Nanobody design against the chaperone FimC

The target was the chaperone FimC from Enterobacterales, possibly a single domain of it.

Target sequence: MIITLQLAIISRIKLYYRPANLALSPDQAAEKLTFRRNGNVLTLSNPTPYYQTVTELNAGKRVLENALVPPLGETSVKLPSDSGSEITYRTINDYGALTPKMTGKTQ

Starting nanobody, numbered sequentially along the chain: QVQLQESGGGLVQPGGSLRLSCAASGRTDGIMFMSWFRQAPGKEREFVATAKWSSGSTFYADSVQGRFTVSRDNAKNTVYLQMNSLKPEDTAVYYCAIFRLKNEYRFDEYWGQGTQVTVSS

Computed backbone of the complex, before any changes:
């Protein structure tokens, strides 16, 4: 069962990643995600020190895959060819709460 | 697959109490959170309370802090929501949700069918 080791690693990373003195709160970090389109791929870029748990990710009317975006990292999801240009999303914050819907900043 | 079954909803007078249950079945490894949400007619789904799977830590929305208590039975893969001092504004369909890790870049979310809570005279 390969997922068990991945869960232990990710759980430890999330636990250690919440430093007490960050100026940017986890909820404010959700707004910092940026999005880049390349053909049939949408790349989510997370410039914050927090894992971003992205849900309700849409490109126009197309619902896209949920994504976990590592701190200071990127995650790519499939972008269907009939996808609209507007990206909208929510995140699940460190407390398990759903953020308000946001419009993605493209780069 | 994970299947979620909520129970315990009903009609109650203001100031009353209810206890909701959410039983998870199927594939229960990799759970990040088990959470309660609610949705009143014409409103967006809102967070109520959560239990983090790894630590057991609990978190509450400000609107329910001090009145609601979430608890967890690991052996039964069940989360409970004890709702005390209920107010008419707590009237909503209450949903249980699980967020389960798939790999380091993906997760799945699973939702129950919901259970109605109605607080009125």
């Amino acid at each position: 069962m390969i997922i068990t080791l991945q869960l232990a690693i990710i759980s430890r990373i999330k636990l250690y990643y919440r430093p007490a003195n960050l100026a940017l709160s986890p909820d404010q970090a959700a707004e910092k995600l940026t999005f880049r389109r390349n053909g049939n791929v949408l790349t989510l870029s997370n410039p914050t020190p927090y894992y971003q748990t992205v849900t309700e990710l849409n490109a126009g009317k197309r619902v896209l895959e949920n994504a976990l975006v590592p701190p200071l990292g990127e995650t790519s999801v499939k972008l269907p060819s009939d996808s609209g240009s507007e990206i909208t999303y929510r995140t699940i914050n460190d407390y398990g709460a759903l953020t308000p819907k946001m419009t993605g900043k493209t780069q | 697959q994970v299947q979620l079954q909520e129970s315990g909803g009903g009609l109650v007078q203001p100031g009353g109490s209810l206890r909701l249950s959410c039983a998870a079945s199927g594939r229960t490894d990799g759970i990040m959170f088990m959470s309660w949400f609610r949705q009143a007619p014409g409103k967006e789904r809102e967070f109520v309370a959560t239990a983090k799977w790894s630590s057991g830590s609990t978190f509450y929305a400000d609107s329910v802090q001090g009145r609601f208590t979430v608890s967890r039975d690991n052996a039964k893969n069940t989360v409970y929501l004890q709702m005390n001092s209920l107010k008419p504004e707590d009237t909503a369909v209450y949903y249980c949700a699980i967020f389960r890790l798939k790999n380091e870049y993906r997760f799945d979310e699973y939702w129950g069918q919901g259970t109605q809570v109605t607080v009125s005279s």

All structures and binding outcomes described here were computed, and none was measured.

With Y105→K and E109→H in its CDR3, the binder was predicted to engage the target far better. K105 kept the tyrosine's backbone hydrogen bond to target L68 and its contact with T75, but lost P70. H109 gave up the glutamate's hydrogen bonds to target T55 and N66 and lay against I92, a hydrophobic neighbor that may suit a ring better than a carboxylate. Elsewhere, binder F47 reached target Y95, F99 reached T53, and T50 traded contact with G96 for a hydrogen bond to the Y95 backbone. Neither replacement could be credited alone, and the pair became the working design.

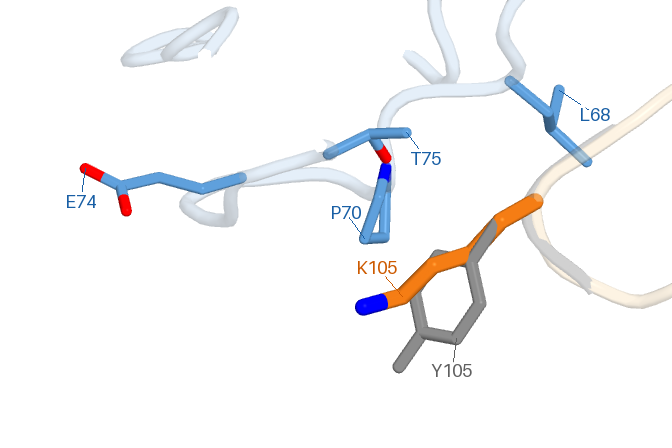
Y105→K near target L68, P70 and T75, with the old side chain gray, the new one orange and target residues blue. The close-ups each come from a single predicted structure, whose polar contacts are dashed; only those that persist from model to model count as bonds in the text.

The mutant carrying R106→P and F107→Y showed a large loss in predicted binding and was dropped. In CDR3, R106 had formed a salt bridge with target E65 and a hydrogen bond to the S76 backbone, while F107 had rested on T53, V54, T55, N66, A67 and I92. The mutant could not be placed reliably, so its contacts were unknown. Proline cannot supply arginine's interactions, and tyrosine's hydroxyl may have crowded the neighboring site.

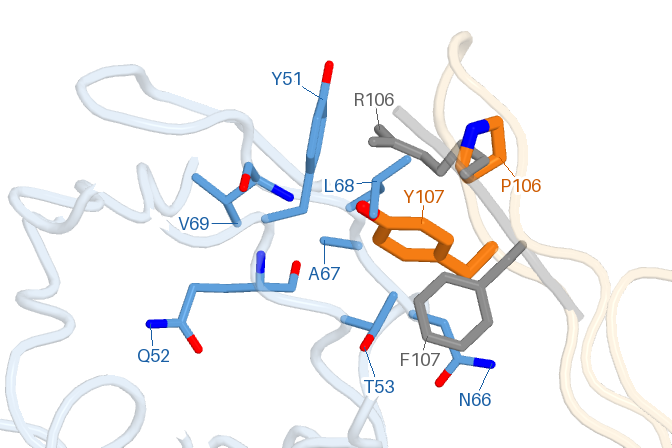
R106→P and F107→Y laid onto the earlier design's pose, near target T53, N66, A67 and L68.

For S35→K with F107→I, the prediction was a large regression from the working design. S35 in CDR1 had only grazed target Y95 and G96, and a long, charged lysine may not have fitted there. Isoleucine kept position 107 hydrophobic but lacked the broad ring that had spanned target T53 to T55 and I92. No dependable pose emerged to test either idea.

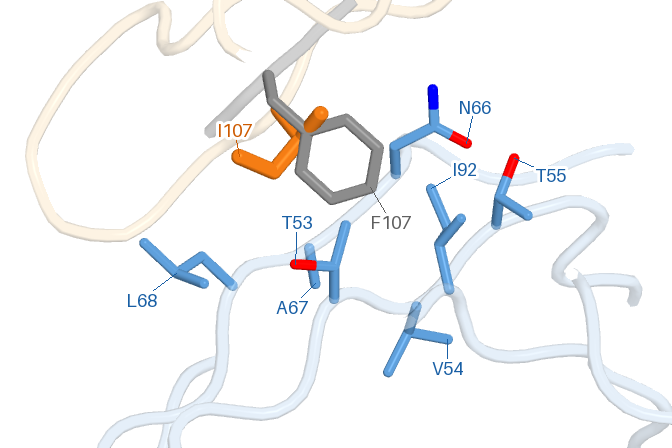
F107→I beside target T53, T55, A67 and I92.

Taking on F99→I and R106→I was expected to impair binding severely. F99 in CDR3 had leaned on target T53 and I92, which a shorter, branched side chain might not reach. Isoleucine at 106 offered no charge for target E65 and no side-chain donor for S76. The model settled on no convincing arrangement.

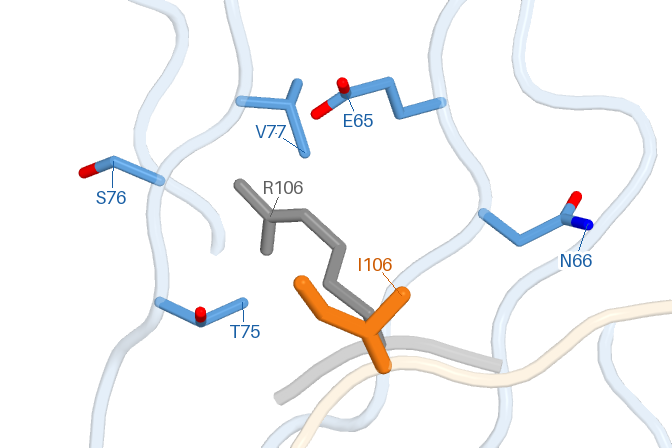
R106→I beside target E65, S76 and V77.

When F107→I was paired with D108→N, computed binding fell far below the working design, and the pose was uncertain. D108 in CDR3 had only brushed target N66, and asparagine removed its charge with little change in shape. Since both mutants containing I107 had fared badly, the missing ring was the likelier cause, though it was not tested alone.

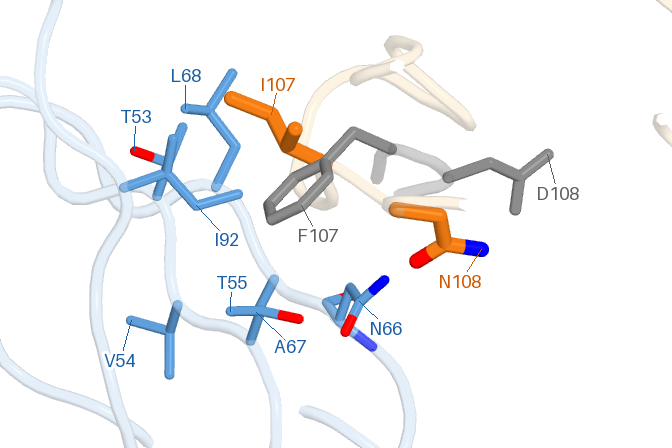
F107→I and D108→N laid onto the earlier design's pose, near target T55, N66 and I92.

S54→E with K105→Y gave a predicted improvement. Restoring tyrosine recovered the contact with target P70 while keeping T75 and the backbone bond to L68, consistent with the way aromatic rings pack against proline. In CDR2, S54 had made no lasting contact and E54 just skimmed target I10, so the contacts pointed more to the tyrosine without isolating it. Both replacements joined H109 in the working design.

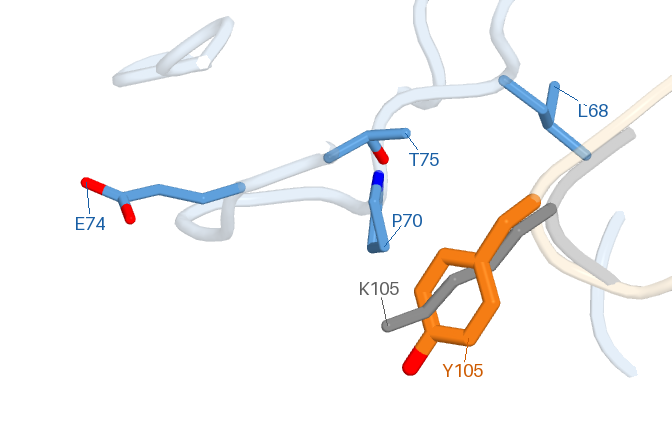
K105→Y near target L68, P70 and T75, with the old binder laid onto the new pose.

With M32→A and Y105→V, engagement was predicted to be much poorer. M32 in CDR1 had reached I10 on a target helix, whereas alanine made no consistent contact. V105 held the backbone bond to target L68 but lost P70 and T75. Both shorter side chains gave up packing, which suggested that the backbone bond did not make up for it.

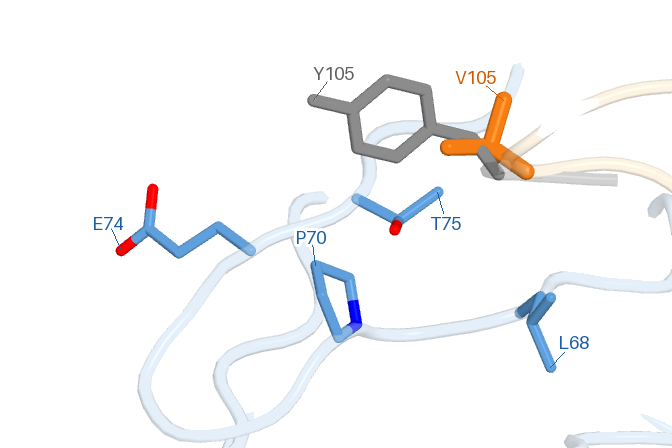
Y105→V beside target L68, P70 and T75.

The T50→L and R106→S mutant came out far behind the working design in predicted binding, with no trustworthy pose. T50 in CDR2 had touched target Y95 and hydrogen-bonded to its backbone, a bond that leucine's side chain cannot make. Serine kept position 106 polar but was uncharged and probably too short to bridge target E65 and S76.

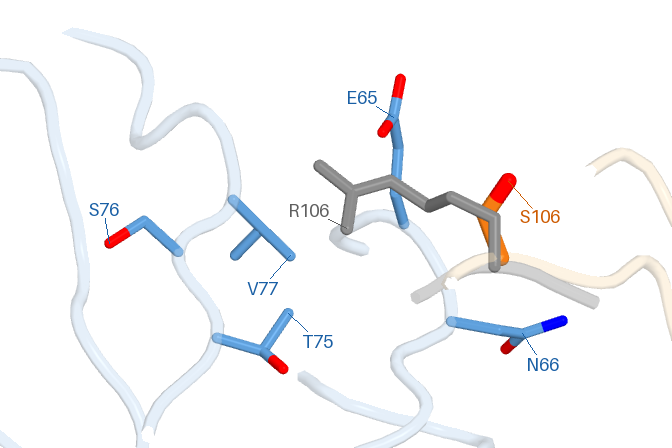
R106→S beside target E65, N66 and S76.

For T50→F with F59→L, the computed result was a steep decline. Both CDR2 residues had lain against target Y95. The replacements put a bulky ring in place of a small hydrogen-bonding residue and removed the ring at 59. The fit around Y95 may have depended on the original arrangement, but the mutant's placement was too uncertain to show this.

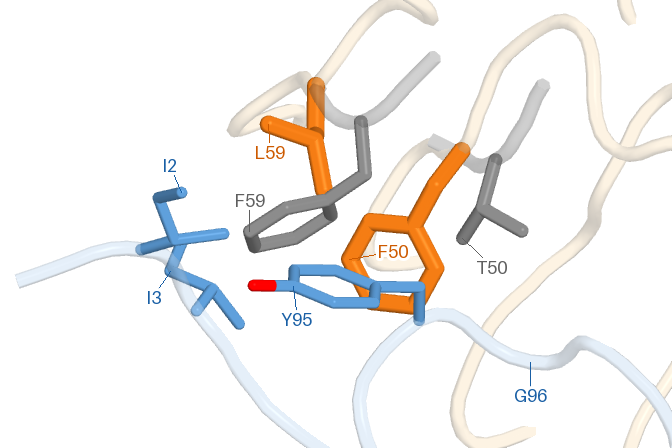
T50→F and F59→L beside target Y95 and G96.

Introducing E104→P and R106→L was expected to weaken binding greatly. These CDR3 residues had each formed a salt bridge, E104 with target R12 and R106 with target E65. The replacements removed both charges, and proline may also have distorted the loop. No reliable complex was obtained.

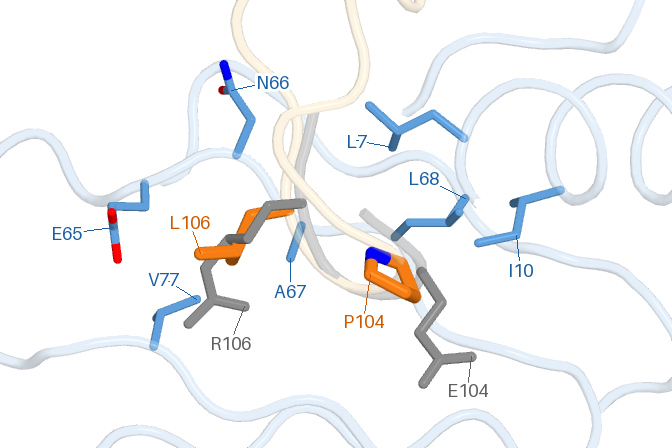
E104→P and R106→L near target L7, I10, E65 and N66.

Binding of the M32→L and T50→S mutant was predicted to be weaker than that of the working design. L32 touched target L15 instead of I10. S50 kept the hydrogen bond to the target Y95 backbone but lost threonine's packing on that residue. Binder L101 gained contact with target L7, while binder K52 lost its hydrogen bond to the D94 backbone. Even these conservative replacements appeared to shift the fit, and they were not kept.

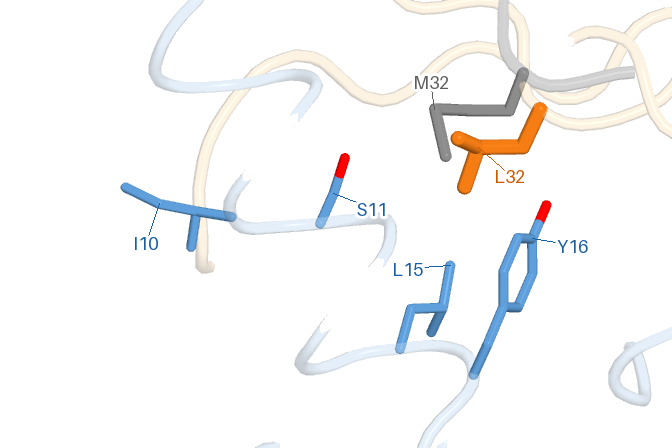
M32→L beside target I10 and L15.

F99→Q with F107→V brought a large predicted regression and no credible pose. In the working design, F107 also touched target L68 and made a backbone hydrogen bond to N66, and it shared T53 and I92 with F99. A polar glutamine and a small valine probably left that surface poorly covered.

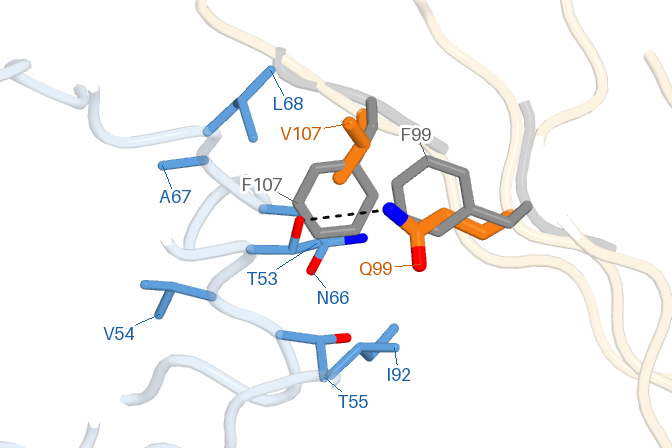
F99→Q and F107→V beside target T53, T55, L68 and I92.

With K52→S and R106→G, the binder was expected to engage far less well. K52 in CDR2 had donated a hydrogen bond to the target D94 backbone, probably beyond serine's reach. Glycine removed the side chain that had held target E65 and S76 and may have loosened CDR3. The binding geometry was left unresolved.

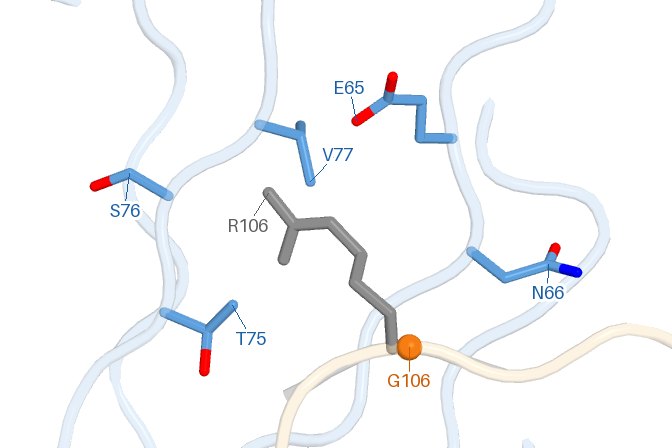
R106→G beside target E65, S76 and V77.

The mutant with E104→W and Y105→L lost heavily in modelled binding and could not be positioned with confidence. Tryptophan replaced the acidic partner of target R12 with a large neutral ring, while leucine removed the ring that had covered target P70 and T75. Either could have disturbed this stretch of CDR3.

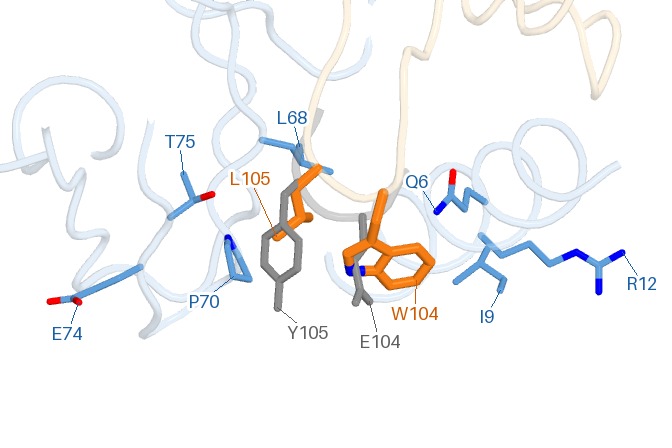
E104→W and Y105→L near target R12, L68, P70 and T75.

For K52→A with R106→L, the prediction was far poorer than for the working design, with no settled pose. Alanine could not replace the lysine's bond to target D94, nor leucine the arginine's bonds to E65 and S76. Hydrophobic side chains seemed poor substitutes for these long, basic donors.

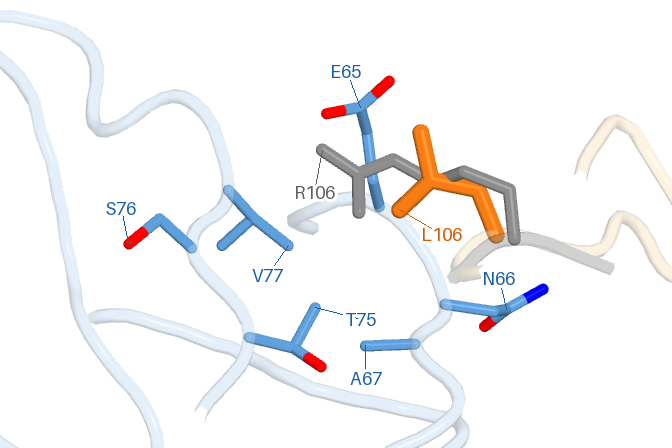
R106→L beside target E65, A67 and S76.

Adopting S55→G and R106→T was predicted to impair binding sharply, and the pose remained doubtful. S55 in CDR2 had no persistent contact with the target, so the loss of arginine's links to target E65 and S76 was the more plausible cause. An effect of glycine on the shape of CDR2 could not be excluded.

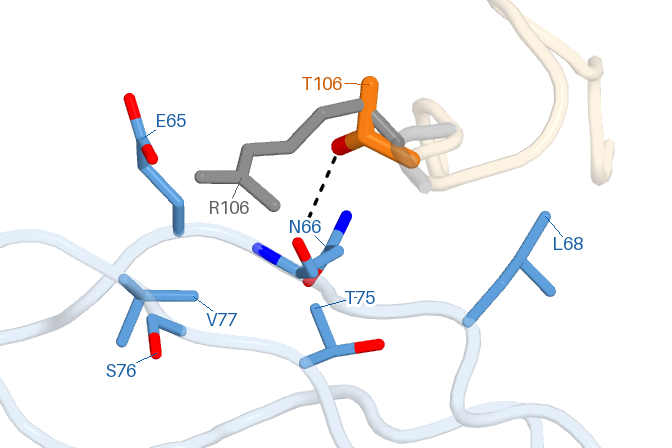
R106→T beside target E65, N66 and S76.

G30→D with Y105→K showed a loss in computed binding and was set aside. G30 in CDR1 had made no regular contact, and aspartate added a salt bridge to target R12. K105 retained the backbone bond to target L68 but touched neither P70 nor T75. The lost packing may have outweighed the new charge pair, or replacing glycine may have strained CDR1.

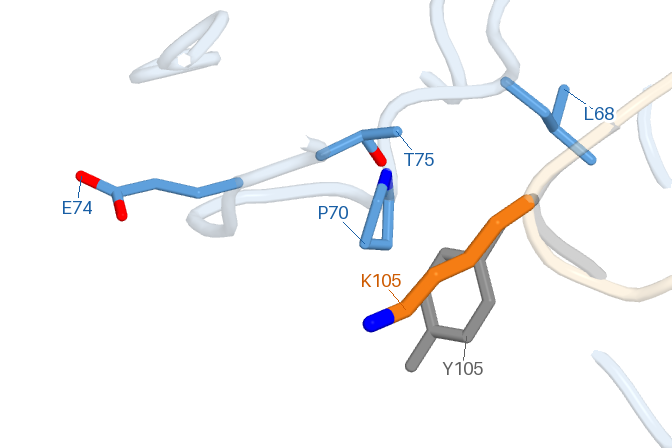
Y105→K beside target L68, P70 and T75.

For F99→Y with F107→R, predicted binding dropped far below the working design, without a dependable pose. Tyrosine added a hydroxyl where F99 had met target T53 and I92, and arginine put a charge on the largely nonpolar surface covered by F107. Burying these polar groups would probably have been costly.

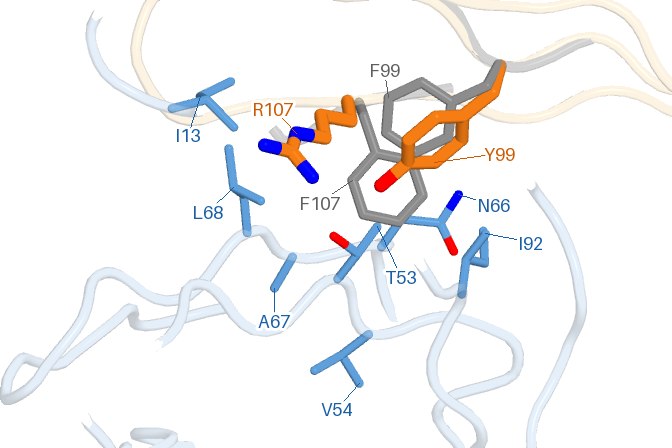
F99→Y and F107→R laid onto the earlier design's pose, near target T53, V54, A67 and I92.

The best design overall came from the S54→E and K105→Y mutant. Because that restored the original tyrosine, it differed from the start only by S54→E and E109→H. It had a confidently modelled interface and was predicted to bind far better than the starting nanobody.

Final sequence: QVQLQESGGGLVQPGGSLRLSCAASGRTDGIMFMSWFRQAPGKEREFVATAKWESGSTFYADSVQGRFTVSRDNAKNTVYLQMNSLKPEDTAVYYCAIFRLKNEYRFDHYWGQGTQVTVSS

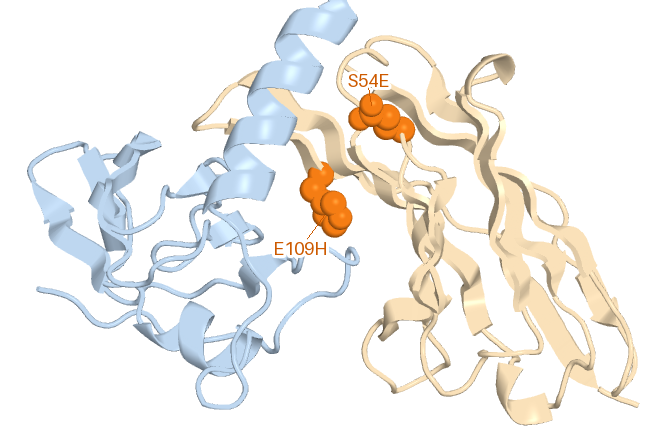
The whole final complex, with the target pale blue, the binder pale orange and side chains that differ from the start as orange spheres.

The predictions favored an interface built around CDR3. They preferred phenylalanine at binder 107 over the target patch of T53 to T55, N66 to L68 and I92, with F99 and H109 also against I92. Beside it they favored the long, positive R106 for target E65 and the S76 backbone, and the Y105 ring for P70 and T75. Binder E104 paired with target R12, while hydrophobic L101 and M32 covered the helical I9, I10 and I13.

On the target loop from D94 to L98, the predictions favored small, hydroxyl-bearing T50 and long, basic K52 as backbone hydrogen-bond donors, surrounded by the binder's aromatic F33, F37, F47, F59 and W111. They argued against replacing F99, R106 or F107, even with tyrosine at the phenylalanine positions, and against trading away packing at 32, 50 or 105. Every mutant carried two replacements, so these preferences were inferred from recurring patterns, with the strongest support for keeping R106 and F107.